User: My target is a GCN5-related N-acetyltransferase from Deinococcus, possibly just one domain of it, and my binder is a 93-residue minibinder.

Target: MTLTVRRATSSDLPAILALLERAEMYTTSVTLAGDVTYLLGEVEGRPAAVLGLEYGEGAGLLRSFTVHPDDRGRGWSGRMLAEAYALLRARGCREVFLFSADEGAFWAHQGYQPVPPQELARRLPQAPQVQHALATGWLTGALAWHAPLPQ

Starting binder: MPKLKDLPKKSQEIMKKNRKIFFRHNKKFIKKHKNEPDFYDKFERFLFFFLGQIFTDKDEFDEVLEVFLDILEENKDSPEKLLKAIKKELGLE

Co-folded model of the target and the binder:
Amino acid sequence: MTLTVRRATSSDLPAILALLERAEMYTTSVTLAGDVTYLLGEVEGRPAAVLGLEYGEGAGLLRSFTVHPDDRGRGWSGRMLAEAYALLRARGCREVFLFSADEGAFWAHQGYQPVPPQELARRLPQAPQVQHALATGWLTGALAWHAPLPQ
Amino acid sequence: MPKLKDLPKKSQEIMKKNRKIFFRHNKKFIKKHKNEPDFYDKFERFLFFFLGQIFTDKDEFDEVLEVFLDILEENKDSPEKLLKAIKKELGLE
């Protein structure tokens, strides 16, 4: 089976939401409006993976990253990350950030280091996820991670 | 101490829609971390983060968060009692 990765359009939003729900992820701030990119990974036209990108000056923010539970173990999370990094490189980004609840070992293996979530918010103040975290106050409960963008 | 049933109807409806997923994440987190010395500090951060994913309105977030922070404070002696109290508050008994 071959994974194909493309940028989502507004017509893909129902498929993205269904995939996130199947993976038991929340969908509250998912938007395709504005300076936001969602990458959709498909197998024979079926949604199998999703990754959201939001932006700051010289930096990207990864969010909503999952592979459908039935499709895990096939290297597709690595494939989705590689596509995201290529897109960030093409935008001239040098760094990448993300919030997590509890995935420190995975991100440490990807070369990420913990940072204060306030530093992430300072670097990407226009990112919709950052604006959401500040508006409700959930920023203090987040773990944040940072890496230089792989070359 | 406020309970979910005492909150505005919109907050109650949002939590009703999300109660099964929220409970499953609570259960998974508690099972993974319950024997860690900083478990209760970690669980407080978990509550901020996961309820933050459910709500976009600050007042709705704050009032629901207060309910679960009170439950956490009342059940700091047993992760098992904490999980049972959360299940009861969500109406999943």
């Amino acid at each position: 089976m071959t994974l194909t990765v493309r940028r989502a359009t507004s017509s893909d939003l129902p498929a993205i939401l269904a995939l996130l729900e199947r993976a038991e992820m929340y969908t509250t701030s998912v938007t395709l409006a504005g300076d936001v990119t969602y990458l959709l990974g498909e197998v024979e036209g079926r949604p199998a993976a999703v990754l959201g990108l939001e932006y700051g000056e010289g930096a990207g923010l990864l969010r909503s990253f999952t592979v459908h539970p039935d499709d895990r173990g096939r290297g597709w999370s690595g494939r989705m990350l590689a596509e995201a990094y290529a897109l960030l490189r093409a935008r001239g980004c040098r760094e990448v950030f993300l919030f997590s609840a509890d995935e420190g070992a995975f991100w440490a293996h990807q070369g990420y280091q913990p940072v204060p979530p306030q530093e992430l918010a300072r670097r990407l103040p226009q990112a919709p996820q950052v604006q959401h975290a500040l508006a409700t106050g959930w920023l203090t409960g987040a773990l944040a991670w940072h890496a230089p963008l792989p070359q | 101490m406020p309970k979910l049933k005492d909150l505005p109807k919109k907050s109650q409806e949002i939590m009703k829609k999300n109660r099964k997923i929220f409970f499953r994440h609570n259960k998974k987190f508690i099972k993974k971390h319950k024997n860690e010395p900083d478990f209760y500090d970690k669980f407080e951060r978990f509550l901020f983060f996961f309820l933050g994913q459910i709500f976009t309105d600050k007042d709705e977030f704050d009032e629901v968060l207060e309910v679960f922070l009170d439950i956490l404070e009342e059940n700091k002696d047993s992760p098992e009692k904490l999980l049972k109290a959360i299940k009861k508050e969500l109406g999943l008994e």

Where does it sit?

Advisor: The site includes the target's loop around E24, Y26 and T28, the stretch from F99 to E103, and the largely helical region from H132 to L143. The binder's first helix meets target E24, Y26 and D102, its second reaches from Y26 to W138 and G141, and its third lies against T136. All structures and binding effects here are computed, and none is measured. Each mutant is compared with the template, the best design so far.

User: Binder R24 forms a salt bridge with target E24, while binder D62 only grazes target T136. What do R24Y and D62E do together?

Advisor: Predicted affinity is about the same, so the template stays. Binder Y24 rests against target E24, and binder E62 has no lasting contact. The salt bridge seems replaceable, at least in this pairing.

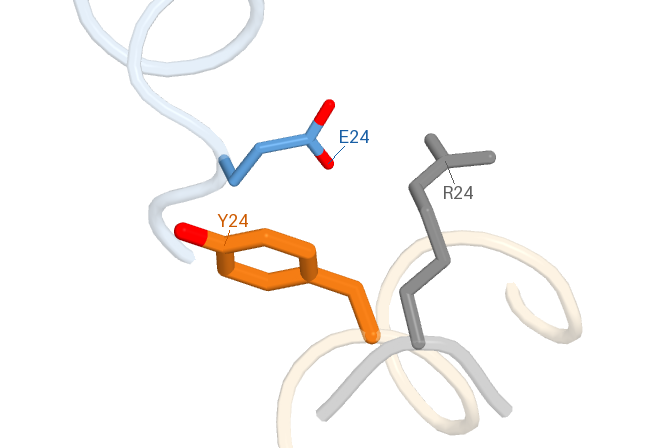
Close-up of R24Y beside target E24, with the old side chain gray, the new one orange and target residues blue. Throughout, dashed lines are the polar contacts of just the one model drawn; the text goes by what most predictions agree on, which may be fewer bonds.

User: Binder F49 lies against target S100, A101, W138 and A142, and binder K58 against T136. What about F49D with K58A?

Advisor: This mutant is far less likely to bind, by the model, and has no reliable placement on the target. Putting a charge where a ring sits snugly is plausibly costly, but the shortened lysine could also be responsible.

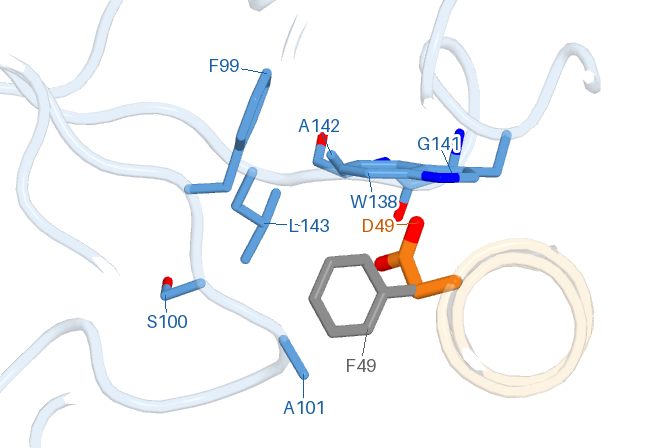
F49D laid onto the earlier design's pose, near target F99, S100, A101, W138 and A142.

User: Binder I21 and Q53 both touch target Y26, and Q53 makes a backbone hydrogen bond with target T28. Suppose I combine I21P and Q53I?

Advisor: Predicted affinity is much lower, and the binding geometry is uncertain. Proline may disrupt the first helix, while isoleucine removes a polar amide from the second. Their effects cannot be separated.

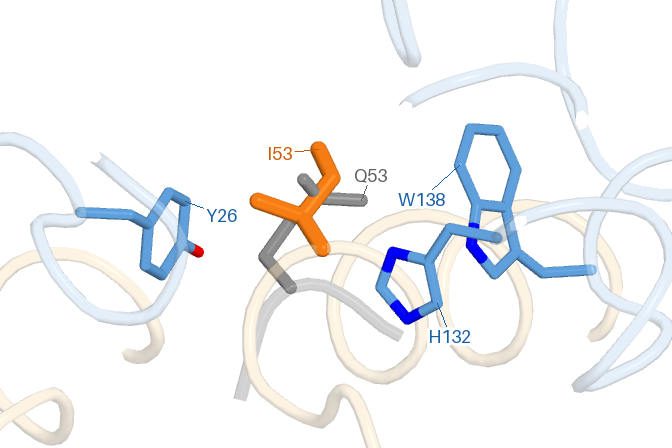
Close-up of Q53I with target Y26, H132 and W138.

User: What about K58Y alone, replacing the binder lysine that leans on target T136?

Advisor: The mutant is much less likely to bind, by the model. The tyrosine still touches T136, but binder F61 loses target W138 and binder T56 loses T28, while new contacts form with L143 and W138. The ring may shift the fit, or the positive charge may matter; the contacts do not settle it.

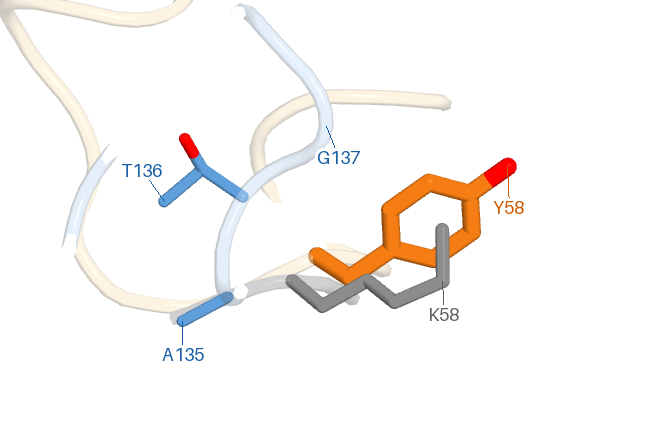
Close-up of K58Y with target A135, T136 and G137.

User: And Q53E by itself, at the binder glutamine contacting target Y26 and T28?

Advisor: Predicted affinity is far lower. The glutamate keeps both contacts, and although binder F49 loses target A142, other contacts appear, so these explain little. Because the two side chains have nearly the same shape, I infer that this spot dislikes a negative charge or needs the amide's hydrogen bond donor.

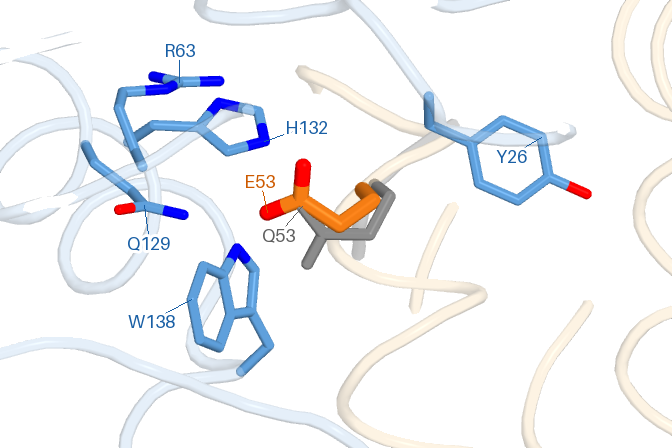
Close-up of Q53E with target Y26, R63, Q129, H132 and W138.

User: Binder F50 touches target Y26 and A101, and the backbone of binder G52 hydrogen-bonds to H132. How do F50I and G52Y fare?

Advisor: By the model, the mutant is far less likely to bind, and no dependable pose emerges. Glycine lets the backbone approach closely, so a tyrosine there may crowd the target, though F50I could contribute too.

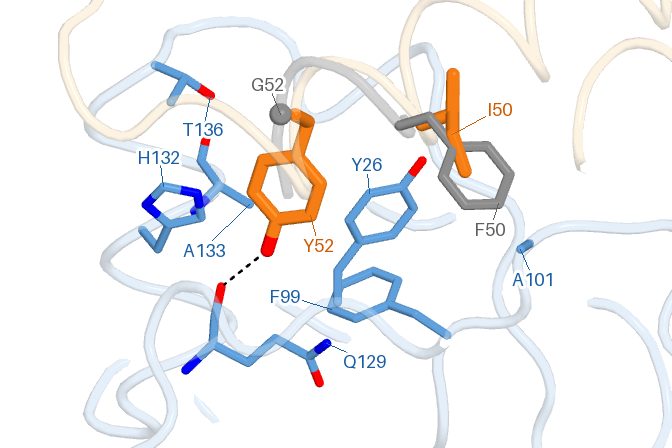
Close-up of G52Y and F50I with target Y26, A101, H132 and T136.

User: Binder F61 rests on target T136 and W138. What happens with F61L?

Advisor: Predicted affinity hardly changes, and the template stays. Leucine keeps T136 but loses W138, which binder F48 and Q53 now touch. Those neighbors may compensate for the missing ring.

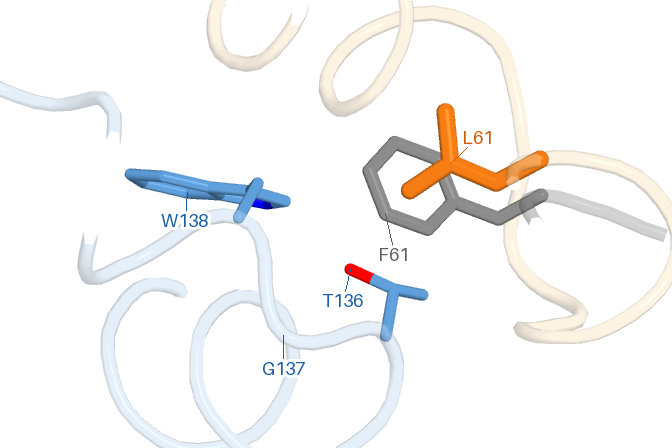
Close-up of F61L with target T136, G137 and W138.

User: What about G52K with Q53V, changing the binder glycine bonded to target H132 and the glutamine beside Y26 and T28?

Advisor: Predicted affinity is much lower, with no trustworthy bound arrangement. Lysine may lack room, and valine is both nonpolar and poorly suited to helices. Either swap could account for the loss.

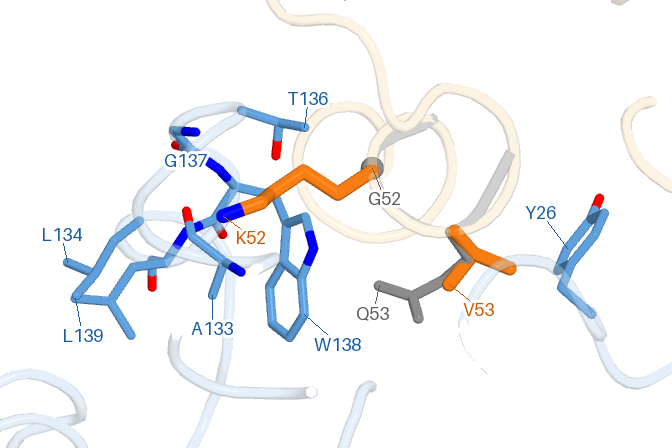
Q53V and G52K laid onto the earlier design's pose, near target Y26, T136 and W138.

User: Binder F29 just brushes target D102, and F61 contacts T136 and W138. What if both gain a hydroxyl, as F29Y and F61Y?

Advisor: Predicted affinity is higher, and this mutant becomes the template. Binder Y29 now sits against target D102, while Y61 retains both partners. A more polar ring may suit the aspartate, but neither swap can be credited alone.

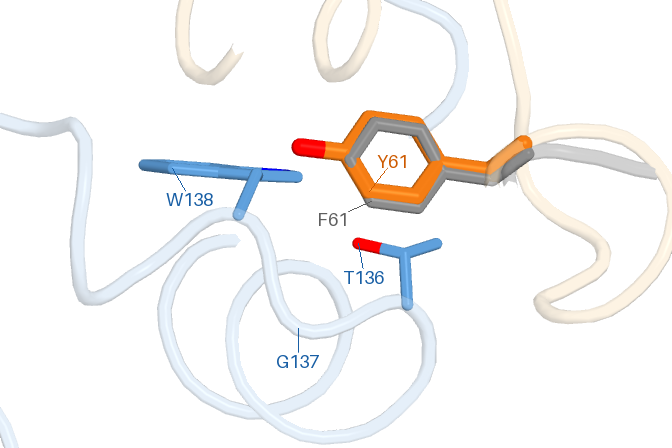
Close-up of F61Y with target T136, G137 and W138.

User: Binder R45 lies over target G141. What does R45T do?

Advisor: It makes the design less likely to bind, by the model, and is not kept. Threonine touches target L143 instead of G141, and binder T56 loses target T28. The position may need arginine's reach, its charge or its preference for helices.

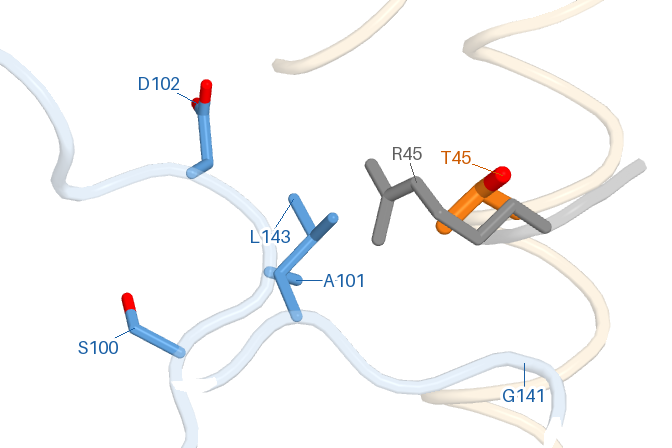
Close-up of R45T with target A101, D102, G141 and L143.

User: Binder F55, in the loop after the second helix, makes a backbone hydrogen bond with target H132. How about F55N?

Advisor: Predicted affinity is far lower. Asparagine only skims target H132 and T136, and the bond is gone. Binder G52 also loses its bond to H132, while binder R45 and T56 lose their contacts. Since the original bond uses the backbone, the ring probably helps indirectly, by holding the loop in shape.

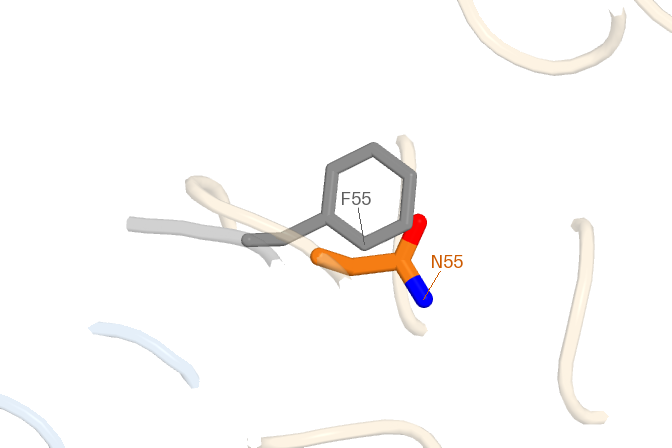
Close-up of F55N, with no target residue near enough to be drawn.

User: Binder F48 also lies against target G141. What comes of F48I?

Advisor: This mutant is more likely to bind, by the model, and is the new template. Isoleucine touches target W138 as well as G141, and binder F49 gains G141, although binder Y29 loses D102. A smaller side chain may let the helix settle more closely.

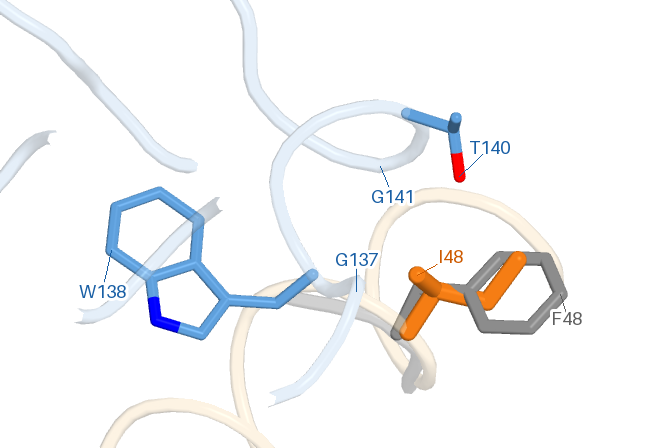
Close-up of F48I with target G137, W138, T140 and G141.

User: In this template, binder F50 leans on target Y26. What about F50E?

Advisor: Predicted affinity is higher, so E50 joins the template. Glutamate stays against Y26 and adds a hydrogen bond to it, plausibly the reason, as a carboxylate pairs well with a tyrosine hydroxyl. Binder H25 also reaches target Y26, binder Y29 regains D102, and binder K32 bonds to the backbone of E103. Binder Q53 and T56 both lose target T28.

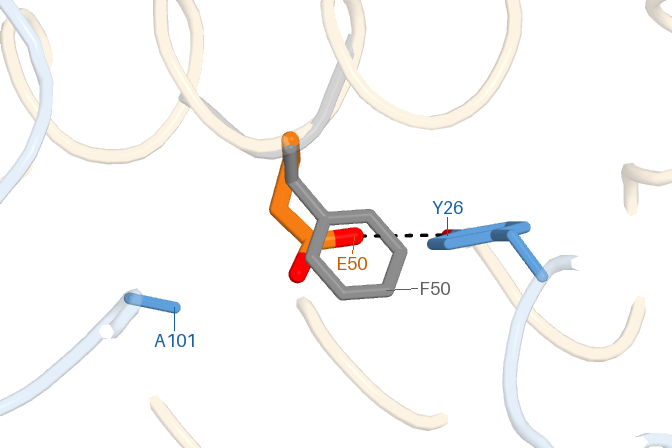
Close-up of F50E with target Y26 and A101.

User: Back at binder R45, over target G141, what does R45K do?

Advisor: Predicted affinity is essentially unchanged, and arginine stays. Lysine keeps the G141 contact. Taken with the threonine result, this suggests that a long, positive side chain is enough.

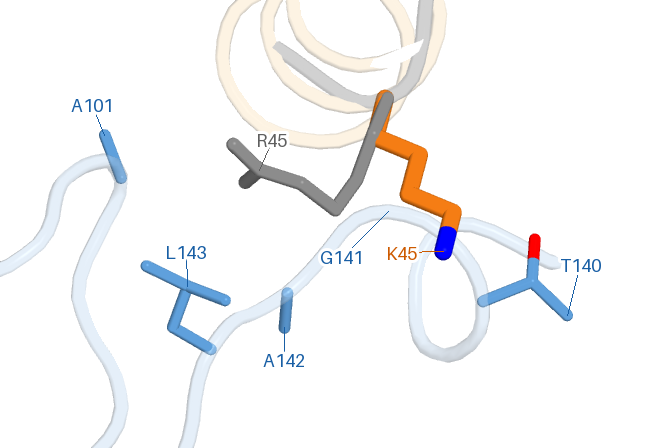
Close-up of R45K with target A101, G141, A142 and L143.

User: Binder I48 contacts target W138 and G141. How does I48H compare?

Advisor: It is about as likely to bind, by the model, so the template stands. Histidine makes only glancing contact with target W138, T140 and G141. Isoleucine's earlier advantage may therefore owe more to shedding phenylalanine's bulk than to touching W138.

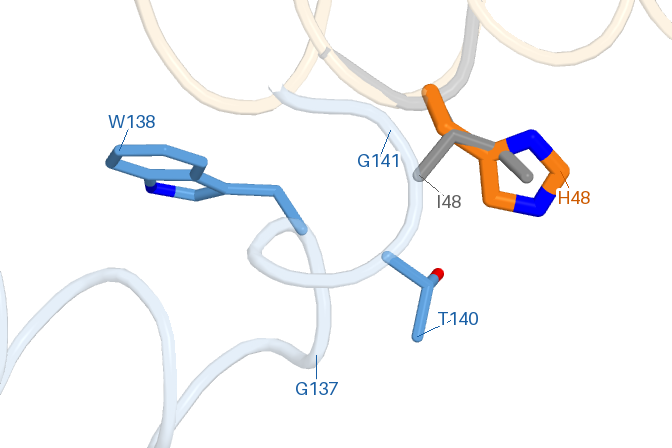
Close-up of I48H with target G137, W138, T140 and G141.

User: Binder Y61 rests on target T136 and W138. And with Y61L?

Advisor: Predicted affinity holds roughly level, and Y61 stays. Leucine hardly reaches either residue, so again a ring seems optional here. This hints that F29Y drove the earlier gain, though the background has since changed.

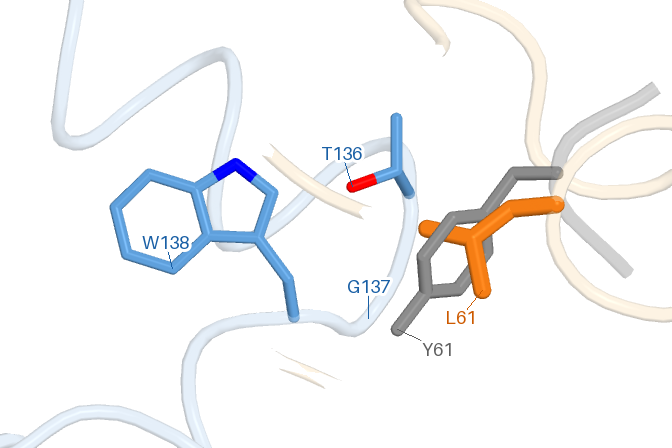
Close-up of Y61L with target T136, G137 and W138.

User: What about F55Y with Y61T, at the binder residue bonded to target H132 and the one touching T136 and W138?

Advisor: Predicted affinity is lower, and neither swap is kept. Binder Y55 preserves the backbone bond, but T61 touches only target T136. Binder K32, F46 and I48 lose contacts, while G52 and Q53 gain some. Threonine may be too small or unfavorable in the helix, or the added hydroxyl may disturb the loop.

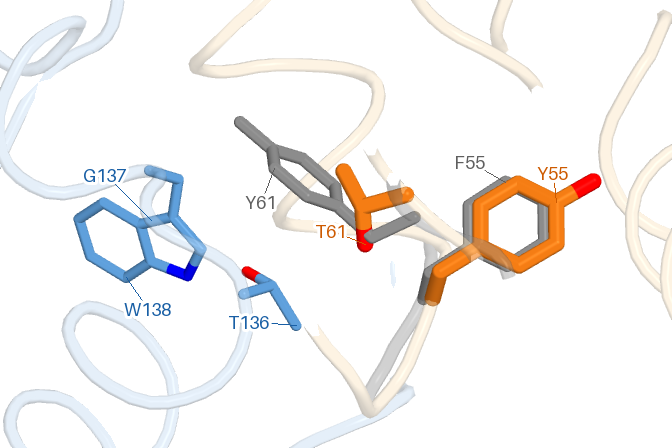
Close-up of F55Y and Y61T with target T136, G137 and W138.

User: Which design is best overall?

Advisor: The template carrying F29Y, F48I, F50E and F61Y. Its predicted affinity is far higher than the starting binder's, and its interface is modelled with confidence.

Final binder: MPKLKDLPKKSQEIMKKNRKIFFRHNKKYIKKHKNEPDFYDKFERFLIFELGQIFTDKDEYDEVLEVFLDILEENKDSPEKLLKAIKKELGLE

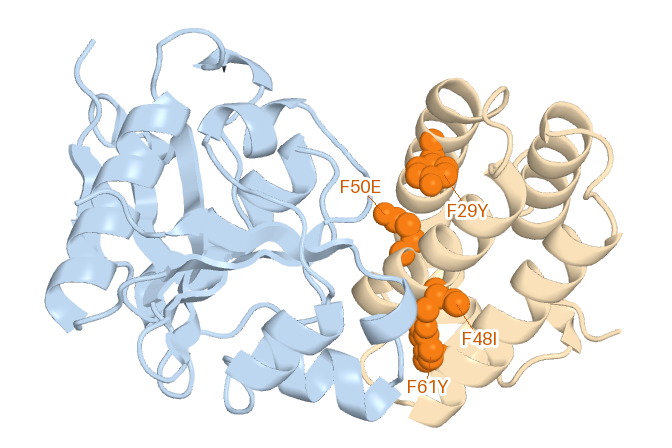
The whole final complex, with the target pale blue, the binder pale orange and side chains that differ from the start as orange spheres.

User: So what does this target want from a binder?

Advisor: The predictions favor surrounding target Y26 with binder I21, H25, Q53 and I54, plus a glutamate at 50 to hydrogen-bond with it. Binder Y29, K32 and H33 supply polar partners for target D102. Binder F49 nestles between target F99, A101, W138 and A142, while G52 and F55 make backbone bonds with H132. Keeping F49 and G52 looks prudent, though both are changed only alongside other swaps.

Elsewhere on the binder, the predictions favor arginine or lysine at 45, isoleucine or histidine over phenylalanine at 48, glutamine at 53, phenylalanine at 55 and lysine at 58. Position 61 accepts an aromatic ring or leucine. The clearest things to avoid, each lowering predicted affinity on its own, are threonine at 45, glutamate at 53, asparagine at 55 and tyrosine at 58.